Q: The target is a TIGR02301 family protein from Chromatiaceae, possibly just one domain: MRRIGLAAGLLLAAALAQAEPLDEQTGQLLVNAVEAAYALDLFNSRCRSDQSGRRTDNLNKELVSRFRMTVLDVQDDLFPEGYYRDAQARMQRDFLARLRAMGGCDGAKQARLRDELTRRYDTAMGEIAARP

The starting binder is an antibody Fv: VH: EVKLHQSGAELVNPGASVKISCKAPGYSSTKNSMEWVKQRPGHGLEWIGEILPGSGETNYNEKFKDKATFTADTSSNTAYMQLSSLTSDDSAVYYCAKKRAQYWGQGTTVTVSS VL: DIELTQSPSSMYASLGERVTITCKASQDIKYLLNWFQQKPGKSPKTLIYHAIISMDGVPSRFSGSGSGQDYSLIISSLEFEDMGIYYCLQTLDFPYTFGGGTKLELK

Predicted structure:
Amino acid sequence: MRRIGLAAGLLLAAALAQAEPLDEQTGQLLVNAVEAAYALDLFNSRCRSDQSGRRTDNLNKELVSRFRMTVLDVQDDLFPEGYYRDAQARMQRDFLARLRAMGGCDGAKQARLRDELTRRYDTAMGEIAARP
Amino acid sequence: EVKLHQSGAELVNPGASVKISCKAPGYSSTKNSMEWVKQRPGHGLEWIGEILPGSGETNYNEKFKDKATFTADTSSNTAYMQLSSLTSDDSAVYYCAKKRAQYWGQGTTVTVSS
Amino acid sequence: DIELTQSPSSMYASLGERVTITCKASQDIKYLLNWFQQKPGKSPKTLIYHAIISMDGVPSRFSGSGSGQDYSLIISSLEFEDMGIYYCLQTLDFPYTFGGGTKLELK
């Protein structure tokens, strides 16, 4: 049984050499992932005293690794606001409005909002990992 | 290579004001910040602040809030910085920059005479 | 304010040598660090933004690395035209702040 040890290296080089430009579908995927990470981090910060920002940080590492983009690049270049501070302000307003409509943290916990946000984040991360 | 185009050198009297322009030909200026930076020989670089041309929102370094005033004209893709009450400490090269200093202007030398 | 400490403040290097310049931030700046070059008498030219992303037209010998508080600019093989002053800049929070610069001179 002989393995050609260069096959994996050649495939990686070919994939990097053939990296595609960011298309509209991929751009929307990145926007969705940034929003999902931000919402889960906001819930944890507001309702669970967890200020870590861990989901956004994990996403940032994945975006840098796979797309040579940061989370702030996505907010600057792919969000309709065109500026990361405005994008973040809008995401915060949307989340807090949703939280208020659910009856605050107690209502959100009763509705199992964290489970929904976690599924949304995990789905978004899986979709990014599946891109070529 | 994309460069921002700044207005020419200024020789001005103490106490006067000067207005420096920065034009971004071929690029929309409405979606990204325009920033201003001061460089004096031997003093390094200092961020003066930014303007968001679409909304007109400004953010000033506290050190410069009483010295610099930013405006923008979106129809001409031009941003402006006015420096007031000039002193010898204001003699410097002033740069505009765009998209958080990814692109730089050529600089405008301001010399305040004694 | 976020303080950036660049090292070294100056250095001599030979053509073809690998050069590393470092920038340490007073807090985690989450990859929001630019590297730019200023040659004598010229305007700044950004080489690397967001710690690792090369600007268009920047030679491949320039690369950035790092995370958190610790970042580096690497020139893999020094060329004559690389002489000048190199700066880091953080863009996480206002006021944006610069490193003190690294003057790179040929031996």

Where do they meet?

A: On a surface of helices and loops, where acidic Asp73, Asp76 and Asp77 accompany Val64, Leu72, Tyr83 and Tyr84. Binder residues are marked VH or VL, numbered sequentially along each chain; unmarked residues are the target's. All structures and binding effects here are computed, not measured. Each variant is built on and compared with the baseline, the best design so far.

Q: Estimate the effect of VH R100N/VL Y96N. VH Arg100, in CDR-H3, forms a salt bridge with Asp76 and lies against Tyr84; VL Tyr96 grazes Tyr84 and Arg85.

A: It likely impairs binding. No reliable placement emerges. Losing arginine's charge and reach could be responsible, but the mutations aren't separated.

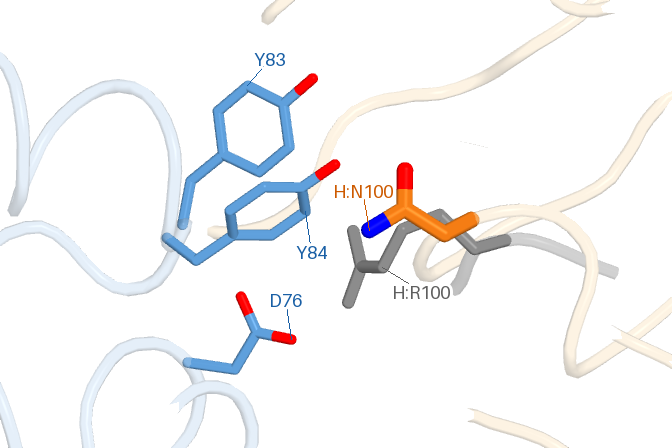
VH R100N near Asp76, Tyr83 and Tyr84, with the old side chain gray, the new orange and target residues blue. Each close-up shows one of several predicted models, with close polar atoms joined by dashes; the text follows the consensus of the predictions, so the two can differ.

Q: Rate VH L52V/VL L32Y. VH Leu52 in CDR-H2 rests on Tyr83, and VL Leu32 in CDR-L1 on Leu72.

A: Beneficial, most likely, and it becomes the baseline. Both replacements keep those partners. The binder shifts, bringing VH Ser33 against Tyr83, VH Arg100 against Leu72 and VL Tyr49 into a hydrogen bond with Asp73, while hydrogen bonds to Thr70 and Arg85 disappear. This reseating may explain the gain.

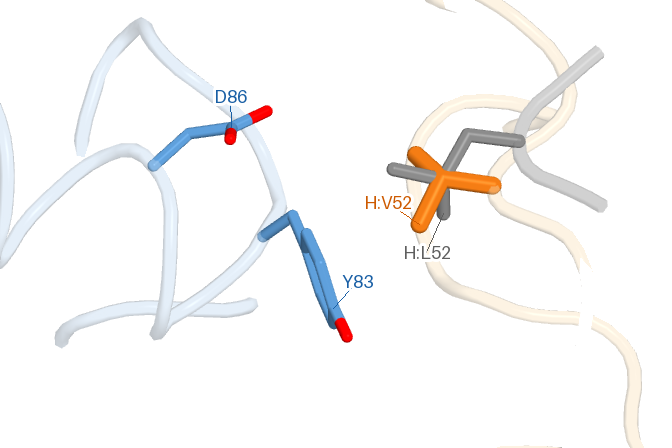
VH L52V beside Tyr83 and Asp86.

Q: If VH V52I/VL S54W were made, would binding suffer? VH Val52 touches Tyr83; the backbone of VL Ser54, in CDR-L2, hydrogen-bonds to Arg68.

A: Yes, it is predicted to suffer. Both interactions persist, so the contacts don't explain the decline.

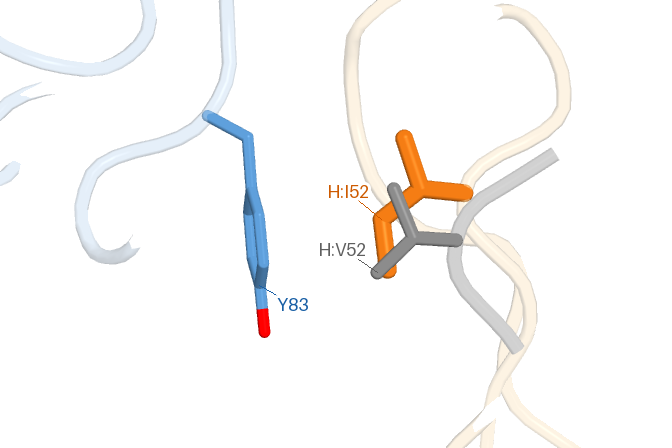
VH V52I beside Tyr83.

Q: Estimate what VH R100G/VL D56P does. VH Arg100 now pairs with Asp73 and Asp76 and lies against Leu72 and Tyr84. VL Asp56 has no lasting partner.

A: It likely impairs binding severely. The complex cannot be modelled convincingly. Glycine removes both charge and packing surface, the probable cause, though proline could also distort CDR-L2.

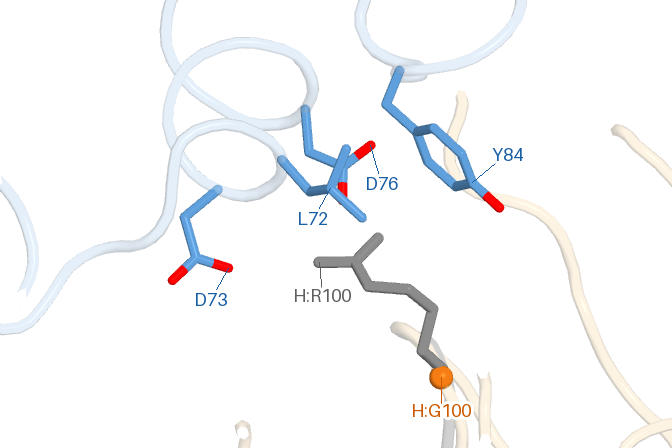
VH R100G, overlaid on the baseline's pose, with Leu72, Asp73, Asp76 and Tyr84.

Q: How does VH S33E/VL Y49I rate? VH Ser33 in CDR-H1 touches Tyr83; the framework's VL Tyr49 leans on Asp73 and hydrogen-bonds to it.

A: Harmful, most likely. VH Glu33 still touches Tyr83 but sits near the like-charged Asp76, and VL Ile49 only brushes Thr70. The binder moves, gaining a VL Asp56 salt bridge to Arg68 but losing its hold on Val64. Repulsion and the lost Asp73 bond are both plausible causes.

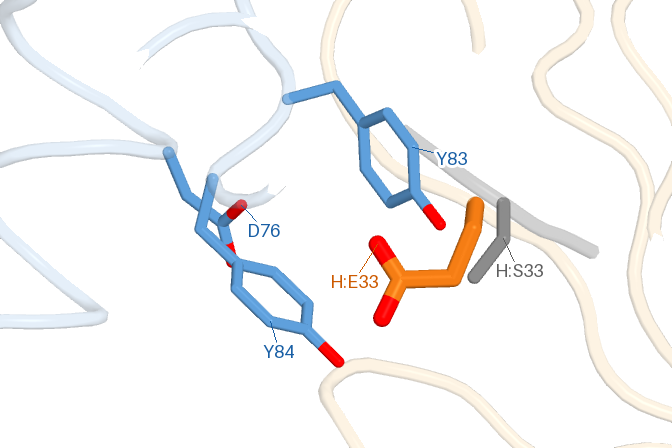
VH S33E near Asp76, Tyr83 and Tyr84.

Q: Would binding suffer with VH N32T/S33A? VH Asn32 hydrogen-bonds to Asp76, and VH Ser33 meets Tyr83.

A: No, it is expected to improve, and this becomes the baseline. VH Thr32 takes over against Tyr83, VH Ala33 hardly reaches it, and VL Ile53 settles against Arg68. Threonine's methyl group may suit the aromatic ring, though neither mutation is isolated.

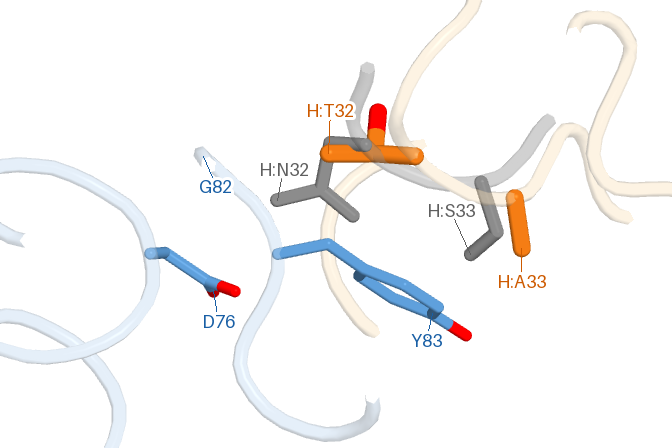
VH N32T/S33A near Asp76, Gly82 and Tyr83.

Q: Estimate the effect of VH T32I/VL Y32F, where the current residues contact Tyr83 and Leu72 respectively.

A: It likely maintains binding, so the baseline stays. VH Ile32 touches Tyr83 and Asp76, while VL Phe32 still covers Leu72. Neither hydroxyl appears essential, as expected for largely nonpolar contacts.

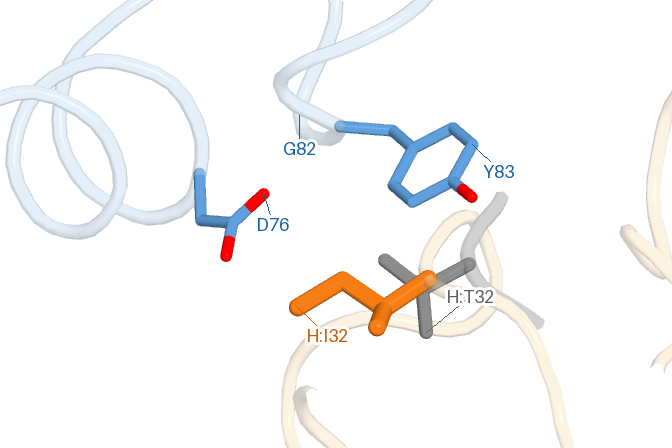
VH T32I near Asp76, Gly82 and Tyr83.

Q: Rate VL D56Y/F94G. VL Asp56 has no regular partner, and VL Phe94 in CDR-L3 just grazes Arg85.

A: Neutral, most likely, and it isn't kept. VL Tyr56 reaches Gln18, VL Gly94 makes no lasting contact, and VH Glu50 forms a salt bridge with Arg85. These changes may be minor or may cancel.

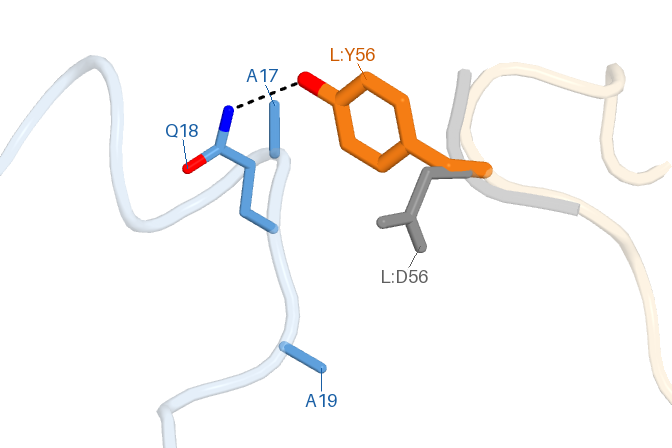
VL D56Y near Ala17, Gln18 and Ala19.

Q: If VH R100E/VL Y32F were made, would binding suffer? VH Arg100 engages Asp73, Asp76, Leu72 and Tyr84; VL Tyr32 also meets Leu72.

A: Yes, badly, by prediction. No dependable binding arrangement appears. Since VL Y32F was tolerated earlier, suspicion falls on glutamate, which would put negative charge among the aspartates.

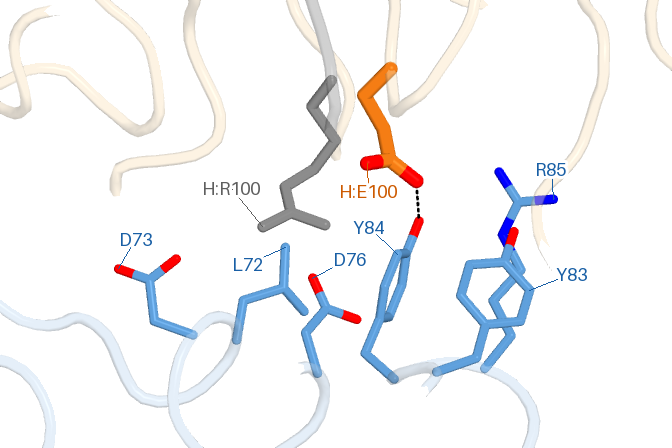
VH R100E near Leu72, Asp73, Asp76 and Tyr84.

Q: Estimate what VL Y31G/T91I does. Neither VL Tyr31 in CDR-L1 nor VL Thr91 in CDR-L3 consistently touches the target.

A: It likely maintains binding, leaving the baseline in place. The replacements also stay clear of the target, which probably explains the tolerance.

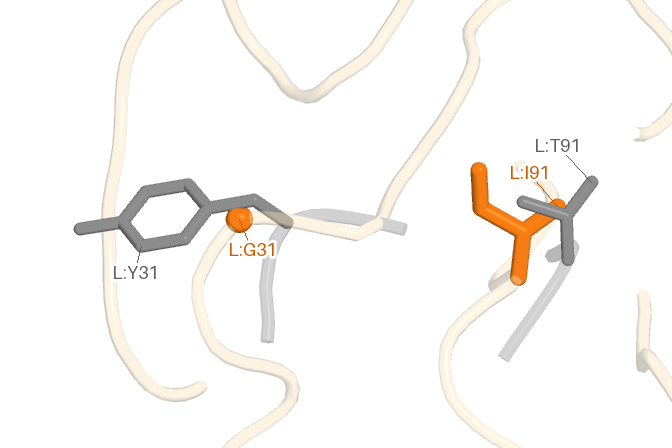
VL Y31G/T91I, with no target residue close enough to draw.

Q: Rate VH V52L/VL I52K. VH Val52 sits against Tyr83, and VL Ile52 in CDR-L2 against Val64.

A: Very harmful, most likely. VH Leu52 keeps Tyr83, which gains a hydrogen bond from VH Glu50 but loses VH Thr32. VL Lys52 scarcely reaches Val64. A charged residue probably suits that nonpolar spot poorly, though restoring the larger leucine may also cost something.

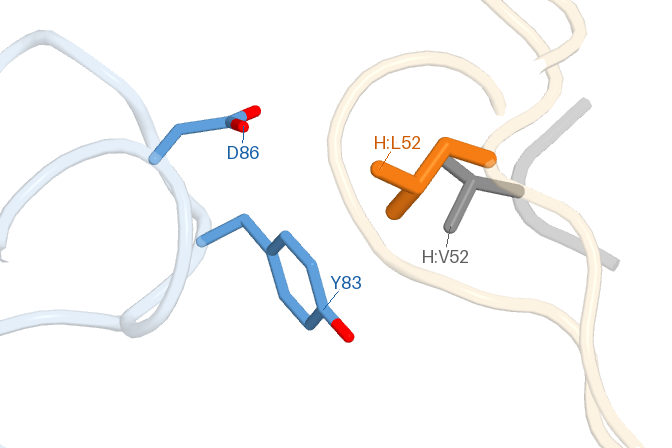
VH V52L beside Tyr83 and Asp86.

Q: Would VL Y49N/H50L hurt binding? VL Tyr49 holds Asp73, while VL His50 hydrogen-bonds to Asn60 and rests on Thr70.

A: Yes, a large loss is predicted. The binder's position becomes uncertain. Asparagine may be too short for Asp73, and leucine's side chain cannot hydrogen-bond to Asn60; either could matter.

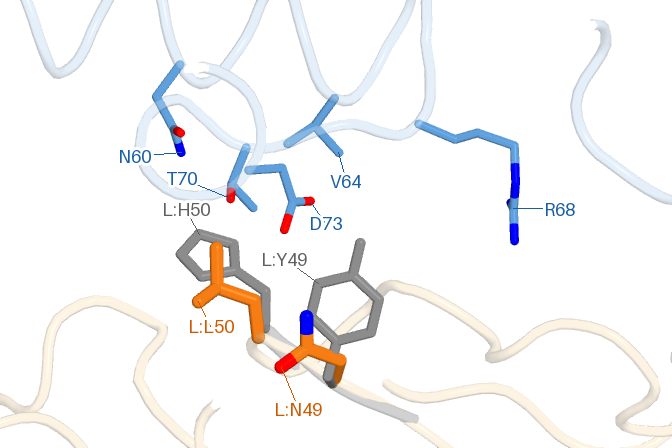
VL Y49N/H50L, overlaid on the baseline's pose, with Asn60, Val64, Arg68, Thr70 and Asp73.

Q: Estimate the effect of VH E50Q/K99S. VH Glu50 skims Tyr83, and VH Lys99 in CDR-H3 forms salt bridges with Asp73 and Asp77.

A: It likely impairs binding greatly. VH Gln50 hydrogen-bonds to Tyr83, but VH Ser99 loses touch with the target. The binder shifts, loosening VH Thr32 from Tyr83 and VL Tyr49 from Asp73. Removing positive charge from the acidic patch is the likelier cause.

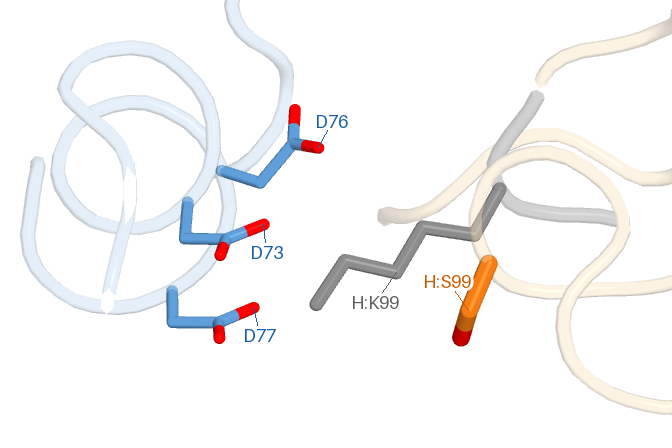
VH K99S near Asp73, Asp76 and Asp77.

Q: Rate VH T32Y/R100M. VH Thr32 touches Tyr83; VH Arg100 pairs with Asp73 and Asp76 while lying against Leu72 and Tyr84.

A: Harmful, most likely. In a shifted pose, VH Tyr32 meets Asp76 and hydrogen-bonds to Asp77 and, backbone to backbone, Gly82. VH Met100 preserves the packing but not the salt bridges. Together with the other replacements here, that suggests arginine's charge matters beyond its bulk.

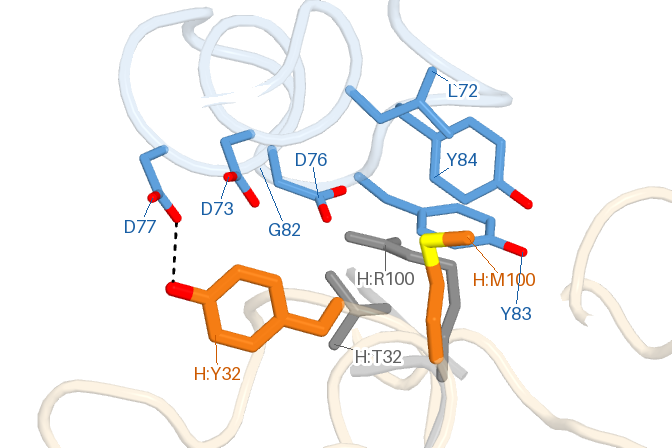
VH T32Y/R100M near Leu72, Asp73, Asp76, Asp77, Gly82, Tyr83 and Tyr84.

Q: If VH V52I/VL S54R were made, would binding suffer? VH Val52 contacts Tyr83, and VL Ser54 now only brushes Arg68.

A: Yes, it is predicted to suffer greatly. VH Ile52 keeps Tyr83 and the VL Arg54 backbone bonds to Arg68. CDR-L1 gains contacts with Ser52 and Lys61, but packing loosens at Tyr83, Asp73 and Arg68. Each enlargement of VH Val52 has accompanied a decline, hinting at limited room, though always alongside another mutation.

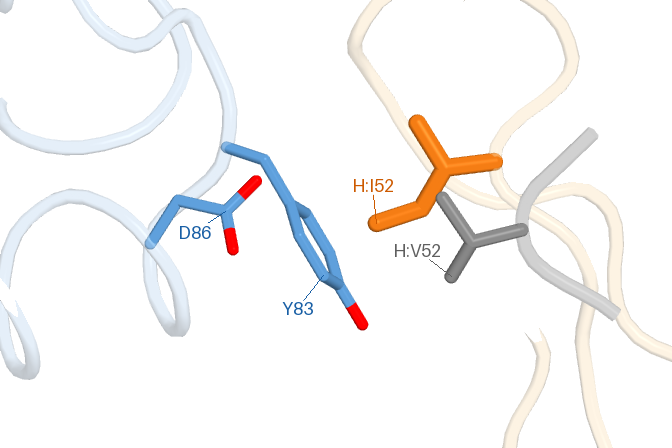
VH V52I beside Tyr83 and Asp86.

Q: Estimate what VL I52V/F94L does. VL Ile52 rests on Val64, and VL Phe94 grazes Arg85.

A: It likely improves binding, and becomes the baseline. VL Val52 makes a backbone hydrogen bond to Arg68, VL Leu94 still grazes Arg85, and VH Glu50 pairs with Arg85. That salt bridge also appeared in the neutral VL D56Y/F94G variant, so it may not explain the gain alone. The smaller valine might let CDR-L2 sit better.

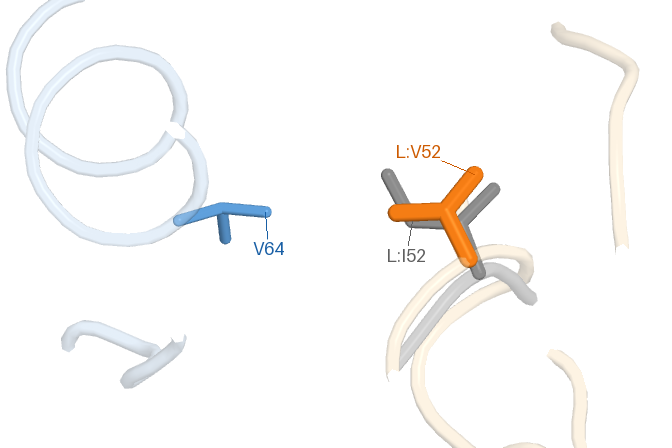
VL I52V beside Val64.

Q: Rate VH E57K/Q102L. VH Glu57 in CDR-H2 lies near the like-charged Asp86, and VH Gln102 in CDR-H3 skims Asp73.

A: Neutral, most likely, so the baseline stands. Neither replacement finds a stable partner. Charge reversal yields no salt bridge, suggesting that the repulsion costs little.

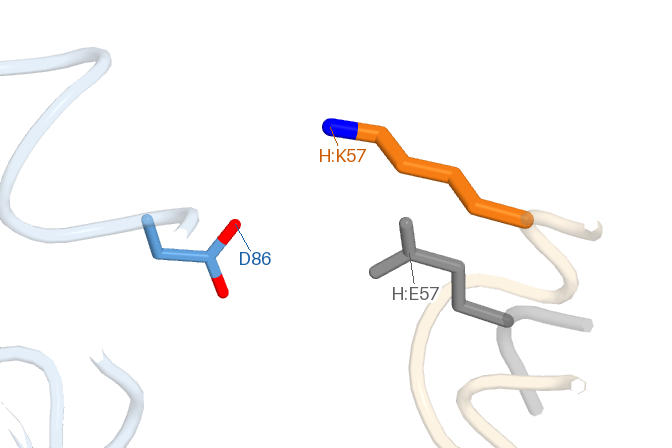
VH E57K near Asp86.

Q: Which design comes out best?

A: The one carrying VH N32T/S33A/L52V and VL L32Y/I52V/F94L. It is predicted to bind far better than the start, with moderate confidence in the modelled interface.

Its sequence is: VH: EVKLHQSGAELVNPGASVKISCKAPGYSSTKTAMEWVKQRPGHGLEWIGEIVPGSGETNYNEKFKDKATFTADTSSNTAYMQLSSLTSDDSAVYYCAKKRAQYWGQGTTVTVSS VL: DIELTQSPSSMYASLGERVTITCKASQDIKYYLNWFQQKPGKSPKTLIYHAVISMDGVPSRFSGSGSGQDYSLIISSLEFEDMGIYYCLQTLDLPYTFGGGTKLELK

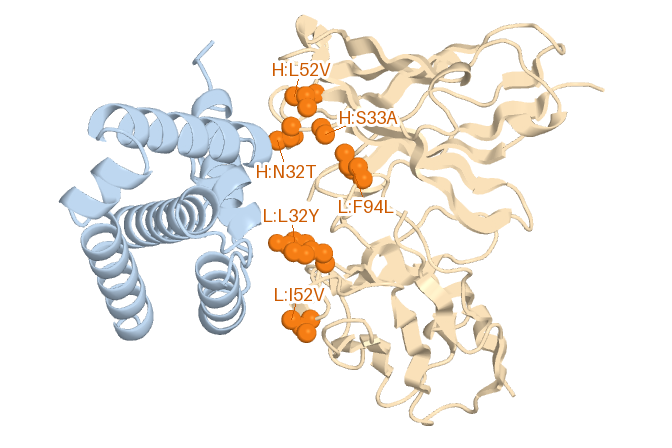
The final complex, target pale blue and binder pale orange, with side chains that differ from the start as orange spheres.

Q: What does this target want from a binder?

A: The predictions favor positive charge facing Asp73, Asp76 and Asp77, supplied by VH Lys99 and VH Arg100, whose long side chain also packs against Leu72 and Tyr84. Around these, they favor compact VH Thr32 and VH Val52 at Tyr83, an aromatic at VL 32 over Leu72, and hydrogen bonds from VL Tyr49 to Asp73 and VL His50 to Asn60. Nonpolar VL Val52 and VL Ile53 suit the region of Val64 and Arg68.

Because mutations came in pairs, individual assignments remain inferences. Still, the predictions argue against removing the CDR-H3 positive charges, placing acids near Asp76, replacing VL Tyr49, putting lysine at VL 52, or enlarging VH 52 or VL 54.